The binder covered a largely helical surface of a DUF4942 domain-containing protein from Escherichia coli, running from an oily stripe near the target's N-terminus to a patch where a later helix ends in a loop.

Target sequence: SPISFTVIRSTFEQLHQNKDEVFERGVINVFRGLSWNYKTNCPCKFGSKIIVNNLVRWDRWGFHLITGHQVDRLADLERMLHLFSGKPIPDNRENITLRLDDHIQSVQGKEDYEDEMFSIRYFKKGSAHITFRKPELVDRLNDIIAKHYPDMLAV

Starting binder, 68 residues: SIRALAKEVLDKVGKNVGEIINQSPEAKAQFDKTKAAFEDPGTSDQELAELLLALINAQQKFLDENFQ

In silico complex, binder last:
């Protein structure tokens, strides 16, 4: 057999390295884009609530979800939380970007959205307050953030 | 030995990357198949090695598809 102990061991170690390089880098990128760059958010972790900019636009036709980096990062965040919860990751046709967009278009008189993972209040100035409904899952994200930014924990 | 490595991989995949197994029916099916083969003393080292590599590759495929 061409398959040996060394081949299996090195392939398994490659899996662990790829998890660290792909998934955990993704967590850091989402943190930087959604939370780290807003001054009143905690600089070293996701707080129980974060403020994000550029999630919605308000005009004479009402609220609109901005397609772009922030909504994409929110979709990534939703996938990460579901992975930690052990529940199925939402299909792309049922993810937070589509559900939030449907909500905004259907409920123009309200500025609140809620699902299993998030409670979101959005504002005419374009910002949103996102409250995490499952703090134990956020703790898992924050462990990864602390692993990669230990100097950011020193205040 | 291949059997010692199989135990280590099955333990870690079943515990440390268990989220992947829970999320992917393909990876779960491969995990169950490999675990059953490991528990059968008649399974050859060659067969077990092939199943282990398939299991590891199924885990990597899930990560690649969902977290690129």
């Amino acid at each position: 057999s061409p398959i040996s102990f060394t081949v299996i061991r090195s392939t398994f170690e490659q899996l662990h390295q790829n998890k660290d390089e792909v998934f955990e880098r993704g967590v850091i990128n989402v943190f930087r884009g959604l939370s780290w760059n807003y001054k009143t958010n905690c600089p070293c972790k996701f707080g129980s609530k974060i403020i994000v900019n550029n999630l919605v636009r308000w005009d004479r036709w009402g609220f609109h979800l901005i397609t772009g980096h922030q909504v994409d990062r929110l979709a990534d965040l939703e996938r990460m939380l579901h992975l930690f919860s052990g529940k199925p990751i939402p299909d792309n046709r049922e993810n937070i970007t589509l559900r939030l967009d449907d909500h905004i278009q259907s409920v123009q008189g309200k500025e609140d959205y809620e699902d299993e993972m998030f409670s979101i209040r959005y504002f005419k100035k374009g910002s949103a307050h996102i409250t995490f409904r499952k703090p134990e899952l956020v703790d898992r994200l924050n462990d990864i953030i602390a692993k990669h930014y230990p100097d950011m924990l020193a205040v | 030995s291949i059997r010692a490595l199989a135990k280590e991989v099955l333990d870690k995949v079943g515990k440390n990357v268990g989220e992947i197994i829970n999320q992917s029916p393909e990876a779960k099916a491969q995990f169950d198949k490999t675990k059953a083969a490991f528990e059968d003393p008649g399974t050859s080292d060659q067969e077990l090695a092939e199943l282990l590599l398939a299991l590891i590759n199924a885990q990597q495929k899930f990560l690649d598809e969902n977290f690129q």

The binder's first and third helices lay along target F5, I8, F12 and L15 and reached over to target F23 and L83, with salt bridges to target R9 and R140. All structures and binding outcomes here were predicted by computer, and none was measured experimentally. Each variant was made from, and compared with, the running best. Replacements always refer to the binder.

## Variant 1: L5M, V17F, Q23S

Together, L5M, V17F and Q23S were predicted to boost binding greatly. In the first helix, methionine kept leucine's contacts with target F5, I8 and R9. Valine had reached only target K19, whereas phenylalanine also covered L15 and H16. Serine gave up glutamine's contacts with target L83 and I89 but kept the hydrogen bond to the K87 backbone. The ring's wider coverage may have helped, though no replacement was tested alone. All three were carried forward.

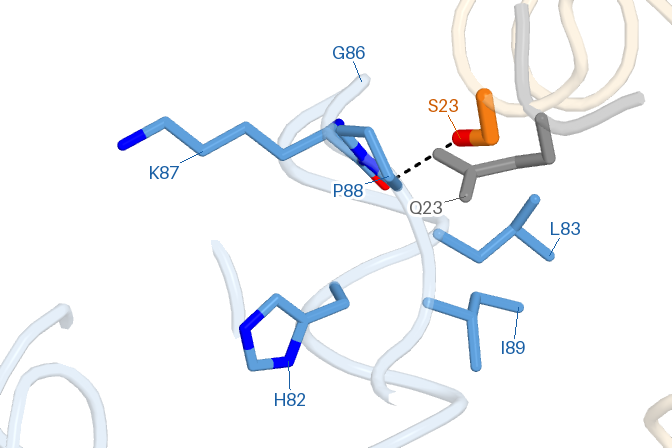
Q23S near target L83, K87 and I89, with the old side chain in gray, the new in orange and target residues in blue. Each close-up shows one of several predicted models, with close polar atoms joined by dashes; a bond that most other predictions lack is treated as absent in the text.

## Variant 2: D64Y

With D64Y, the modelled interaction got stronger. Neither aspartate nor tyrosine at this third-helix position touched the target consistently, and binder Q60 lost its packing against target N18, so the contacts did not explain the gain. Y64 joined the running best.

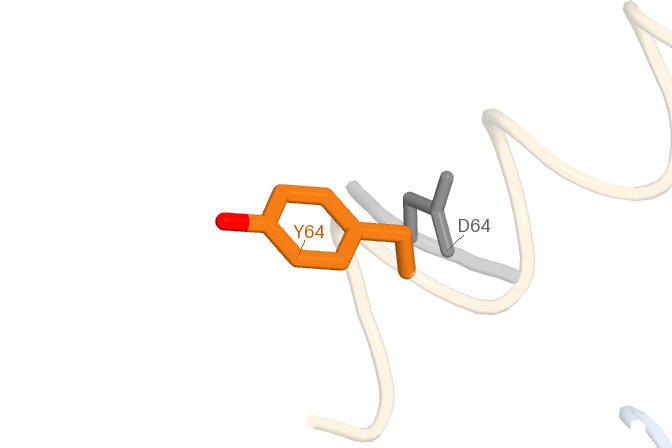
D64Y, with no target residue near enough to be drawn.

## Variant 3: L52M, Q59L, F67L

The third-helix replacements L52M, Q59L and F67L were predicted to impair binding severely. Methionine added target F5 to the existing I8 contact, and position 59 stayed against target L15. Binder F67 had nestled among target F23, R79, M80, L83 and I89, but leucine held only F23 and L83. Underfilling that patch was a plausible cause, although binder Q60 also lost its hydrogen bond to target N18. The set was dropped.

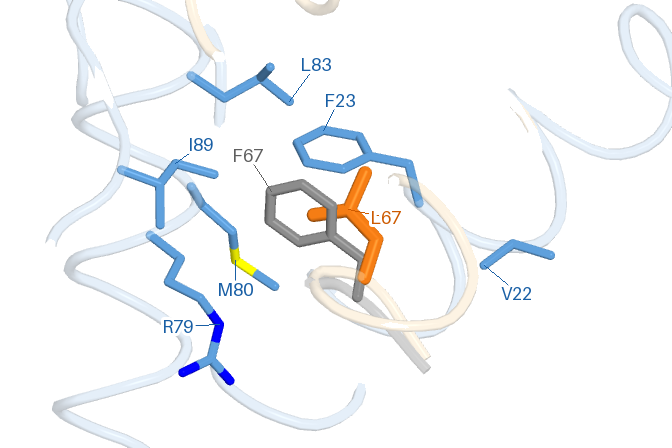
F67L beside target F23, R79, M80, L83 and I89.

## Variant 4: M5F, I20Q, F62V

Combining M5F, I20Q and F62V was expected to hurt binding badly, and the binder could no longer be placed reliably. Binder M5 had lain against target F5, I8 and R9, I20 had grazed target L83, and F62 had covered target L83 and I89. A rigid ring replacing methionine, or less oily surface near target L83, could have been responsible. None was kept.

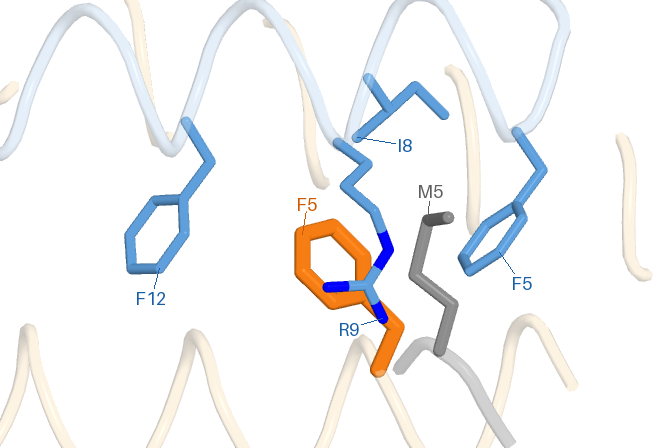
M5F among target F5, I8, R9 and F12.

## Variant 5: S23W

S23W alone was predicted to diminish binding sharply, leaving the complex without a dependable arrangement. Serine had hydrogen-bonded to the backbone of target K87. Both it and the original glutamine could meet that loop with a modest polar group, whereas tryptophan was probably too bulky. Serine stayed.

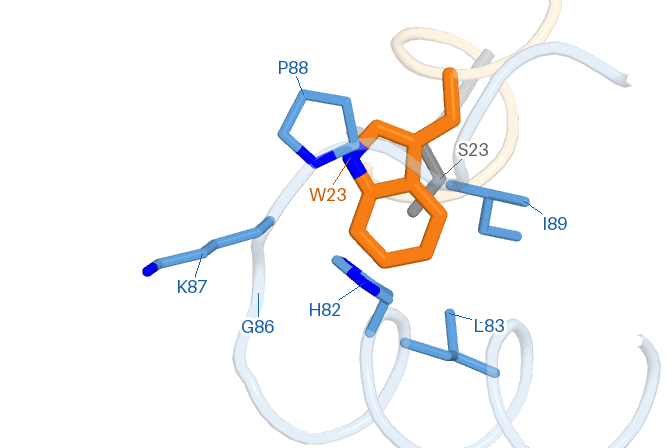
S23W beside the target loop of G86, K87, P88 and I89.

## Variant 6: S1V, F62Y, N66I

The modelled interaction got much weaker with S1V, F62Y and N66I, and the binder's position became uncertain. Binder S1 had only brushed target F5, but F62 and N66 both rested on target I89, and N66 made a backbone hydrogen bond with target R79. A hydroxyl against an oily patch, or a branched residue at the helix end, may have disturbed this corner. All were discarded.

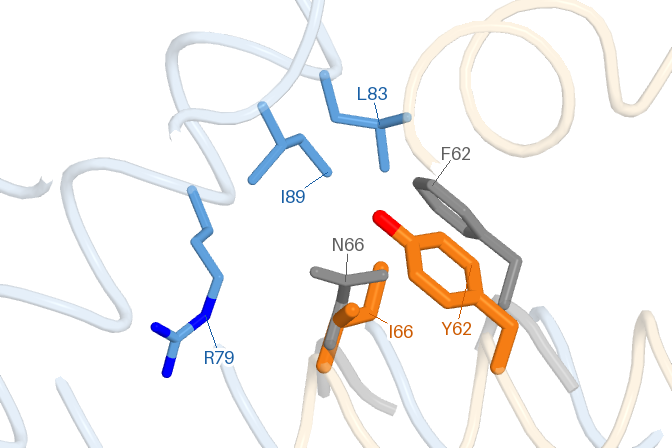
N66I and F62Y near target R79, L83 and I89.

## Variant 7: E19Q, A49S, L52K

E19Q, A49S and L52K together were predicted to impair binding heavily, and no trustworthy placement emerged. Glutamine removed the charge that had paired with target R140. Serine and lysine put polar groups where binder A49 and L52 had met target I3 and I8. Either kind of mismatch could have contributed, and the running best stood.

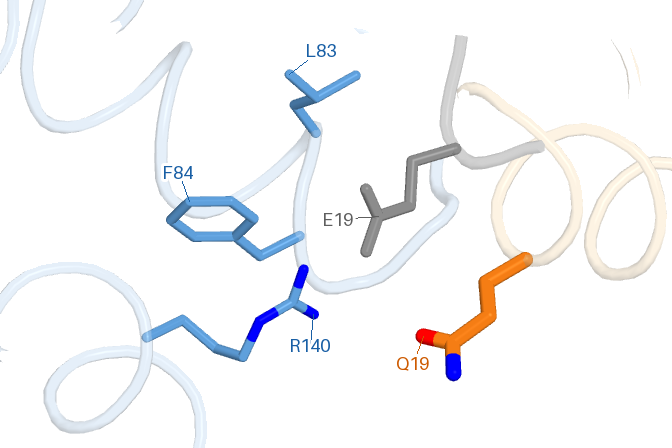
E19Q near target L83, F84 and R140, with the variant laid onto the earlier design's pose.

## Variant 8: L63V

L63V was expected to hurt binding. Leucine, late in the third helix, had leaned on target K19, while valine touched V22 instead. The shorter side chain probably lacked the reach to follow the lysine's hydrocarbon stem, and valine also suits helices less well. Leucine was retained.

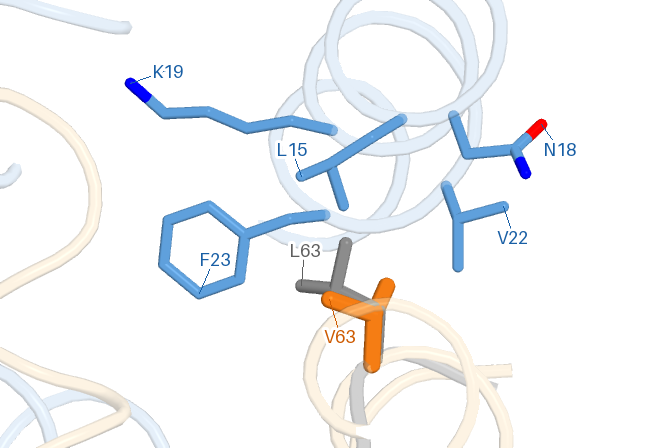
L63V among target L15, N18, K19, V22 and F23.

## Variant 9: E8D, N16W, N66W

For E8D, N16W and N66W, the modelled interaction got far weaker. Aspartate lost the salt bridge to target R9. Binder W16 spread over target F12, H16 and K19, and W66 lay against R79, but both asparagines' backbone hydrogen bonds disappeared. Binder F17 also left target L15 and H16, suggesting that the new bulk displaced existing packing. The variant was set aside.

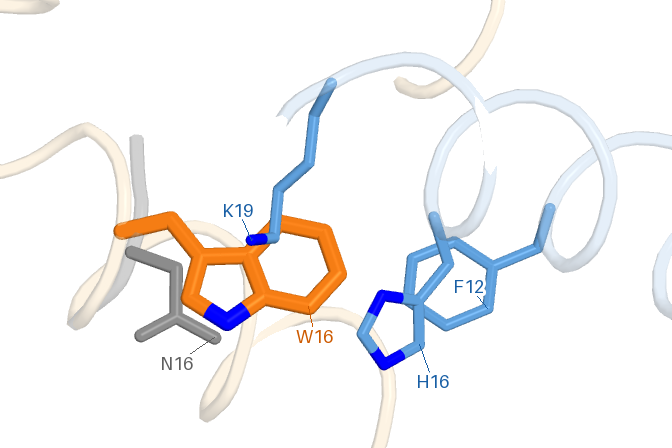
N16W beside target F12, H16 and K19, with the old binder laid onto the new pose.

## Variant 10: M5W, E50D, N57Q

A large predicted loss of binding followed M5W, E50D and N57Q. Tryptophan added target F12 to methionine's contacts, position 50 stayed on target I3, and position 57 lost a faint touch with target T11. Meanwhile, binder A49 and L52 came away from target I3 and I8. The large ring may have wedged the third helix off the stripe, though this was not isolated. Nothing was carried forward.

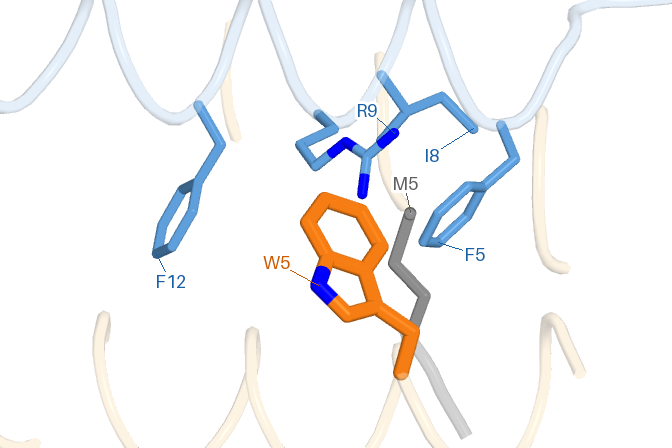
M5W among target F5, I8, R9 and F12.

## Variant 11: F67A

By itself, F67A was predicted to diminish binding drastically. Alanine lost the ring's whole footing around target F23, M80 and L83 and met only V22. Binder E19, over on the first helix, also lost target L83 and its salt bridge to R140. Together with the F67L variant, this suggested that the ring anchored that end of the binder. Phenylalanine remained.

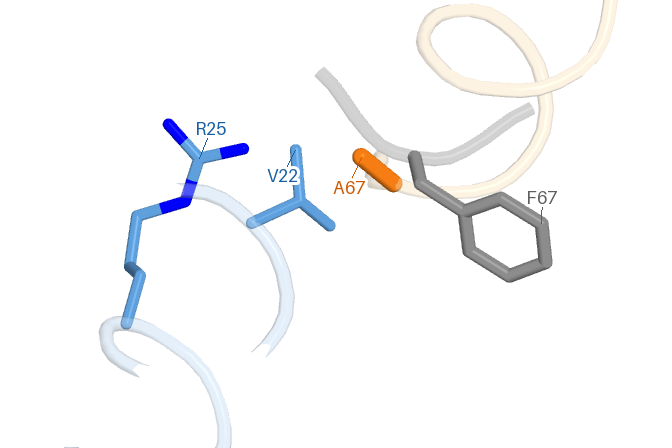
F67A near target V22 and R25, with the old binder laid onto the new pose.

## Variant 12: F62L

The single replacement F62L was expected to hurt binding severely, and the binder found no convincing position. Phenylalanine had spanned target L83 and I89. Leucine is also oily, so the ring's size and flat shape probably mattered. The earlier valine and tyrosine variants fitted a specific need for phenylalanine, though both carried other replacements. F62 stayed.

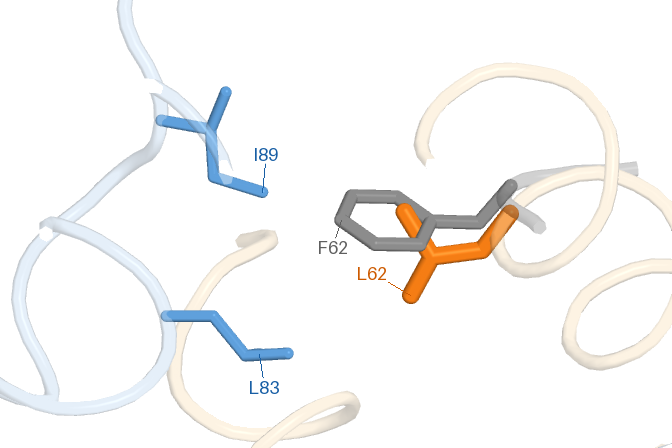
F62L beside target L83 and I89.

## Variant 13: E8D

On its own, E8D left predicted binding about the same. The shorter acid lost the salt bridge to target R9, which implied that this pairing contributed little. It also pointed to one or both tryptophans as the likelier trouble in variant 9. The running best kept glutamate.

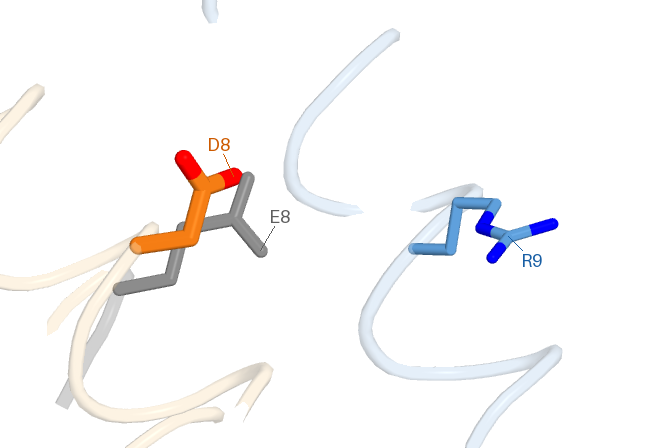
E8D beside target R9.

## Variant 14: K12G, E19D, I56L

K12G, E19D and I56L were jointly predicted to improve binding. Glycine gave up most of lysine's contact with target F12, while aspartate preserved both the L83 contact and the R140 salt bridge. Leucine at 56 kept target T11 and F12 and traded L15 for I8. Binder L53 gained target V7, and binder N16 gained a hydrogen bond to target H16. The helices may have settled more snugly, but credit could not be divided. All three entered the running best.

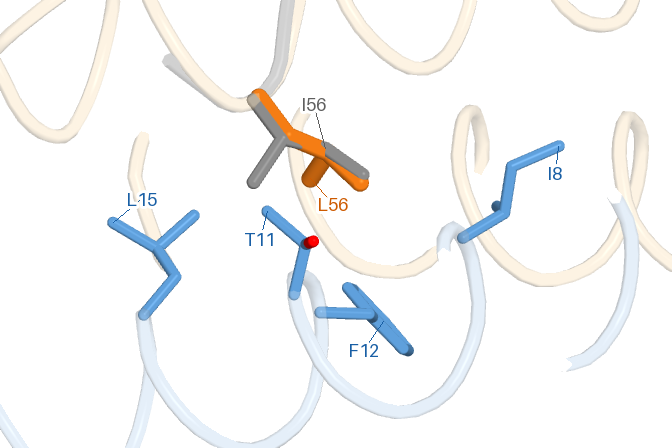
I56L among target I8, T11, F12 and L15.

## Variant 15: S1N, V9L, Q59I

With S1N, V9L and Q59I, the modelled interaction weakened greatly. Asparagine lost serine's light touch on target F5, and position 59 remained against target L15. Valine at 9 had rested on target F12, but leucine met F5, I8 and R9 instead. Binder M5 lost target I8, and binder D19 lost its bridge to target R140, so the larger residue may have shifted the first helix. The set was rejected.

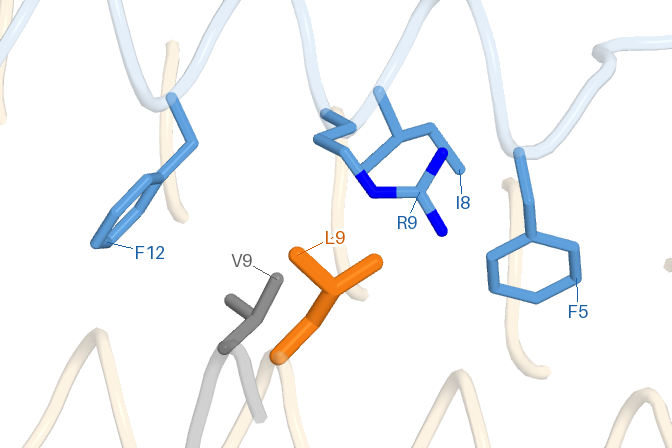
V9L among target F5, I8, R9 and F12.

## Variant 16: E8K, N16Y, D19L

The combination of E8K, N16Y and D19L was predicted to impair binding profoundly, with no reliable docking. Lysine put a positive charge near target R9, tyrosine replaced an asparagine hydrogen-bonded to target H16 and K19, and leucine removed the acid facing target R140. Repulsion, crowding and lost charge pairing were all possible causes. None of these was adopted.

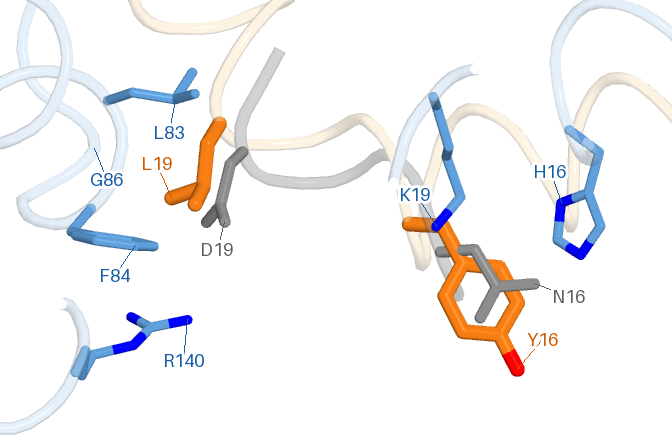
D19L and N16Y near target H16, K19, L83 and R140.

## Variant 17: N16H, L53I, L63P

N16H, L53I and L63P were expected to hurt binding greatly, and the binding geometry became unclear. Binder N16 had hydrogen-bonded to target H16 and K19, L53 had covered target V7 and T11, and L63 had rested on target N18. Proline probably disrupted the third helix between F62 and F67, although the other replacements could have contributed. The running best was unchanged.

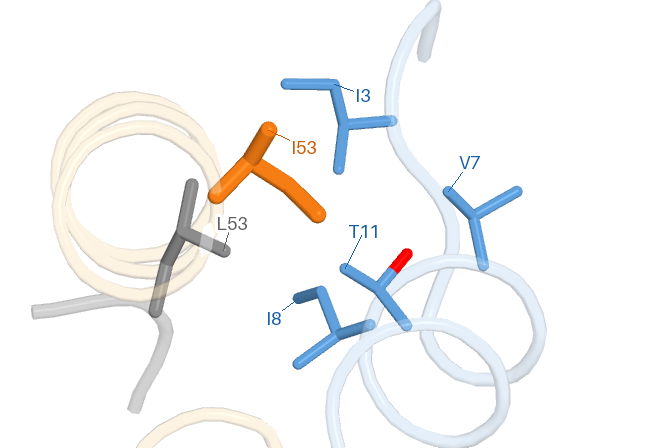
L53I among target I3, V7, I8 and T11.

## What the predictions favored

Variant 14 was the best overall, carrying L5M, K12G, V17F, E19D, Q23S, I56L and D64Y. It was predicted to bind far better than the starting design, with a confidently modelled interface.

Final binder: SIRAMAKEVLDGVGKNFGDIINSSPEAKAQFDKTKAAFEDPGTSDQELAELLLALLNAQQKFLYENFQ

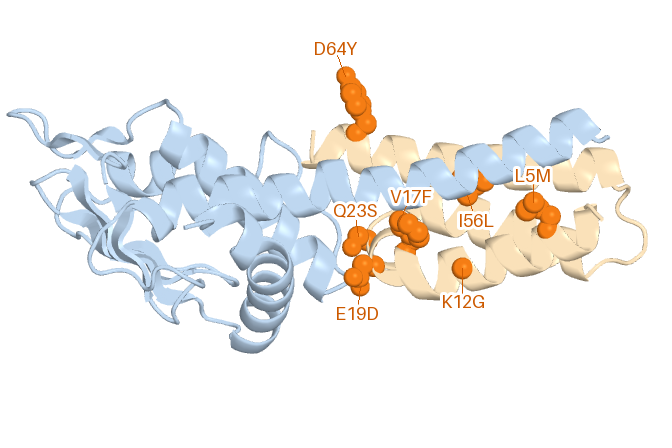
The final complex, with the target in pale blue, the binder in pale orange and side chains that differ from the start as orange spheres.

The predictions most clearly favored phenylalanine at binder positions 62 and 67, covering the patch around target F23, M80, L83 and I89. Single replacements also supported leucine at 63, a compact polar residue at 23 facing the target K87 backbone and, for reasons unexplained, tyrosine at 64.

Evidence from combined replacements was less certain. It favored flexible or aliphatic side chains along the target's oily stripe, namely binder M5, V9, L52, L53 and L56. It also favored a ring at 17 over target L15, H16 and K19, asparagine at 16, and an acid at 19 opposite target R140. The salt bridge to target R9 appeared dispensable.

The predictions argued against shrinking the side chains at binder 62, 63 or 67 and against tryptophan at 23. More tentatively, they warned against rings at 5 or 16, an uncharged residue at 19, a charged one at 52, and proline within the third helix.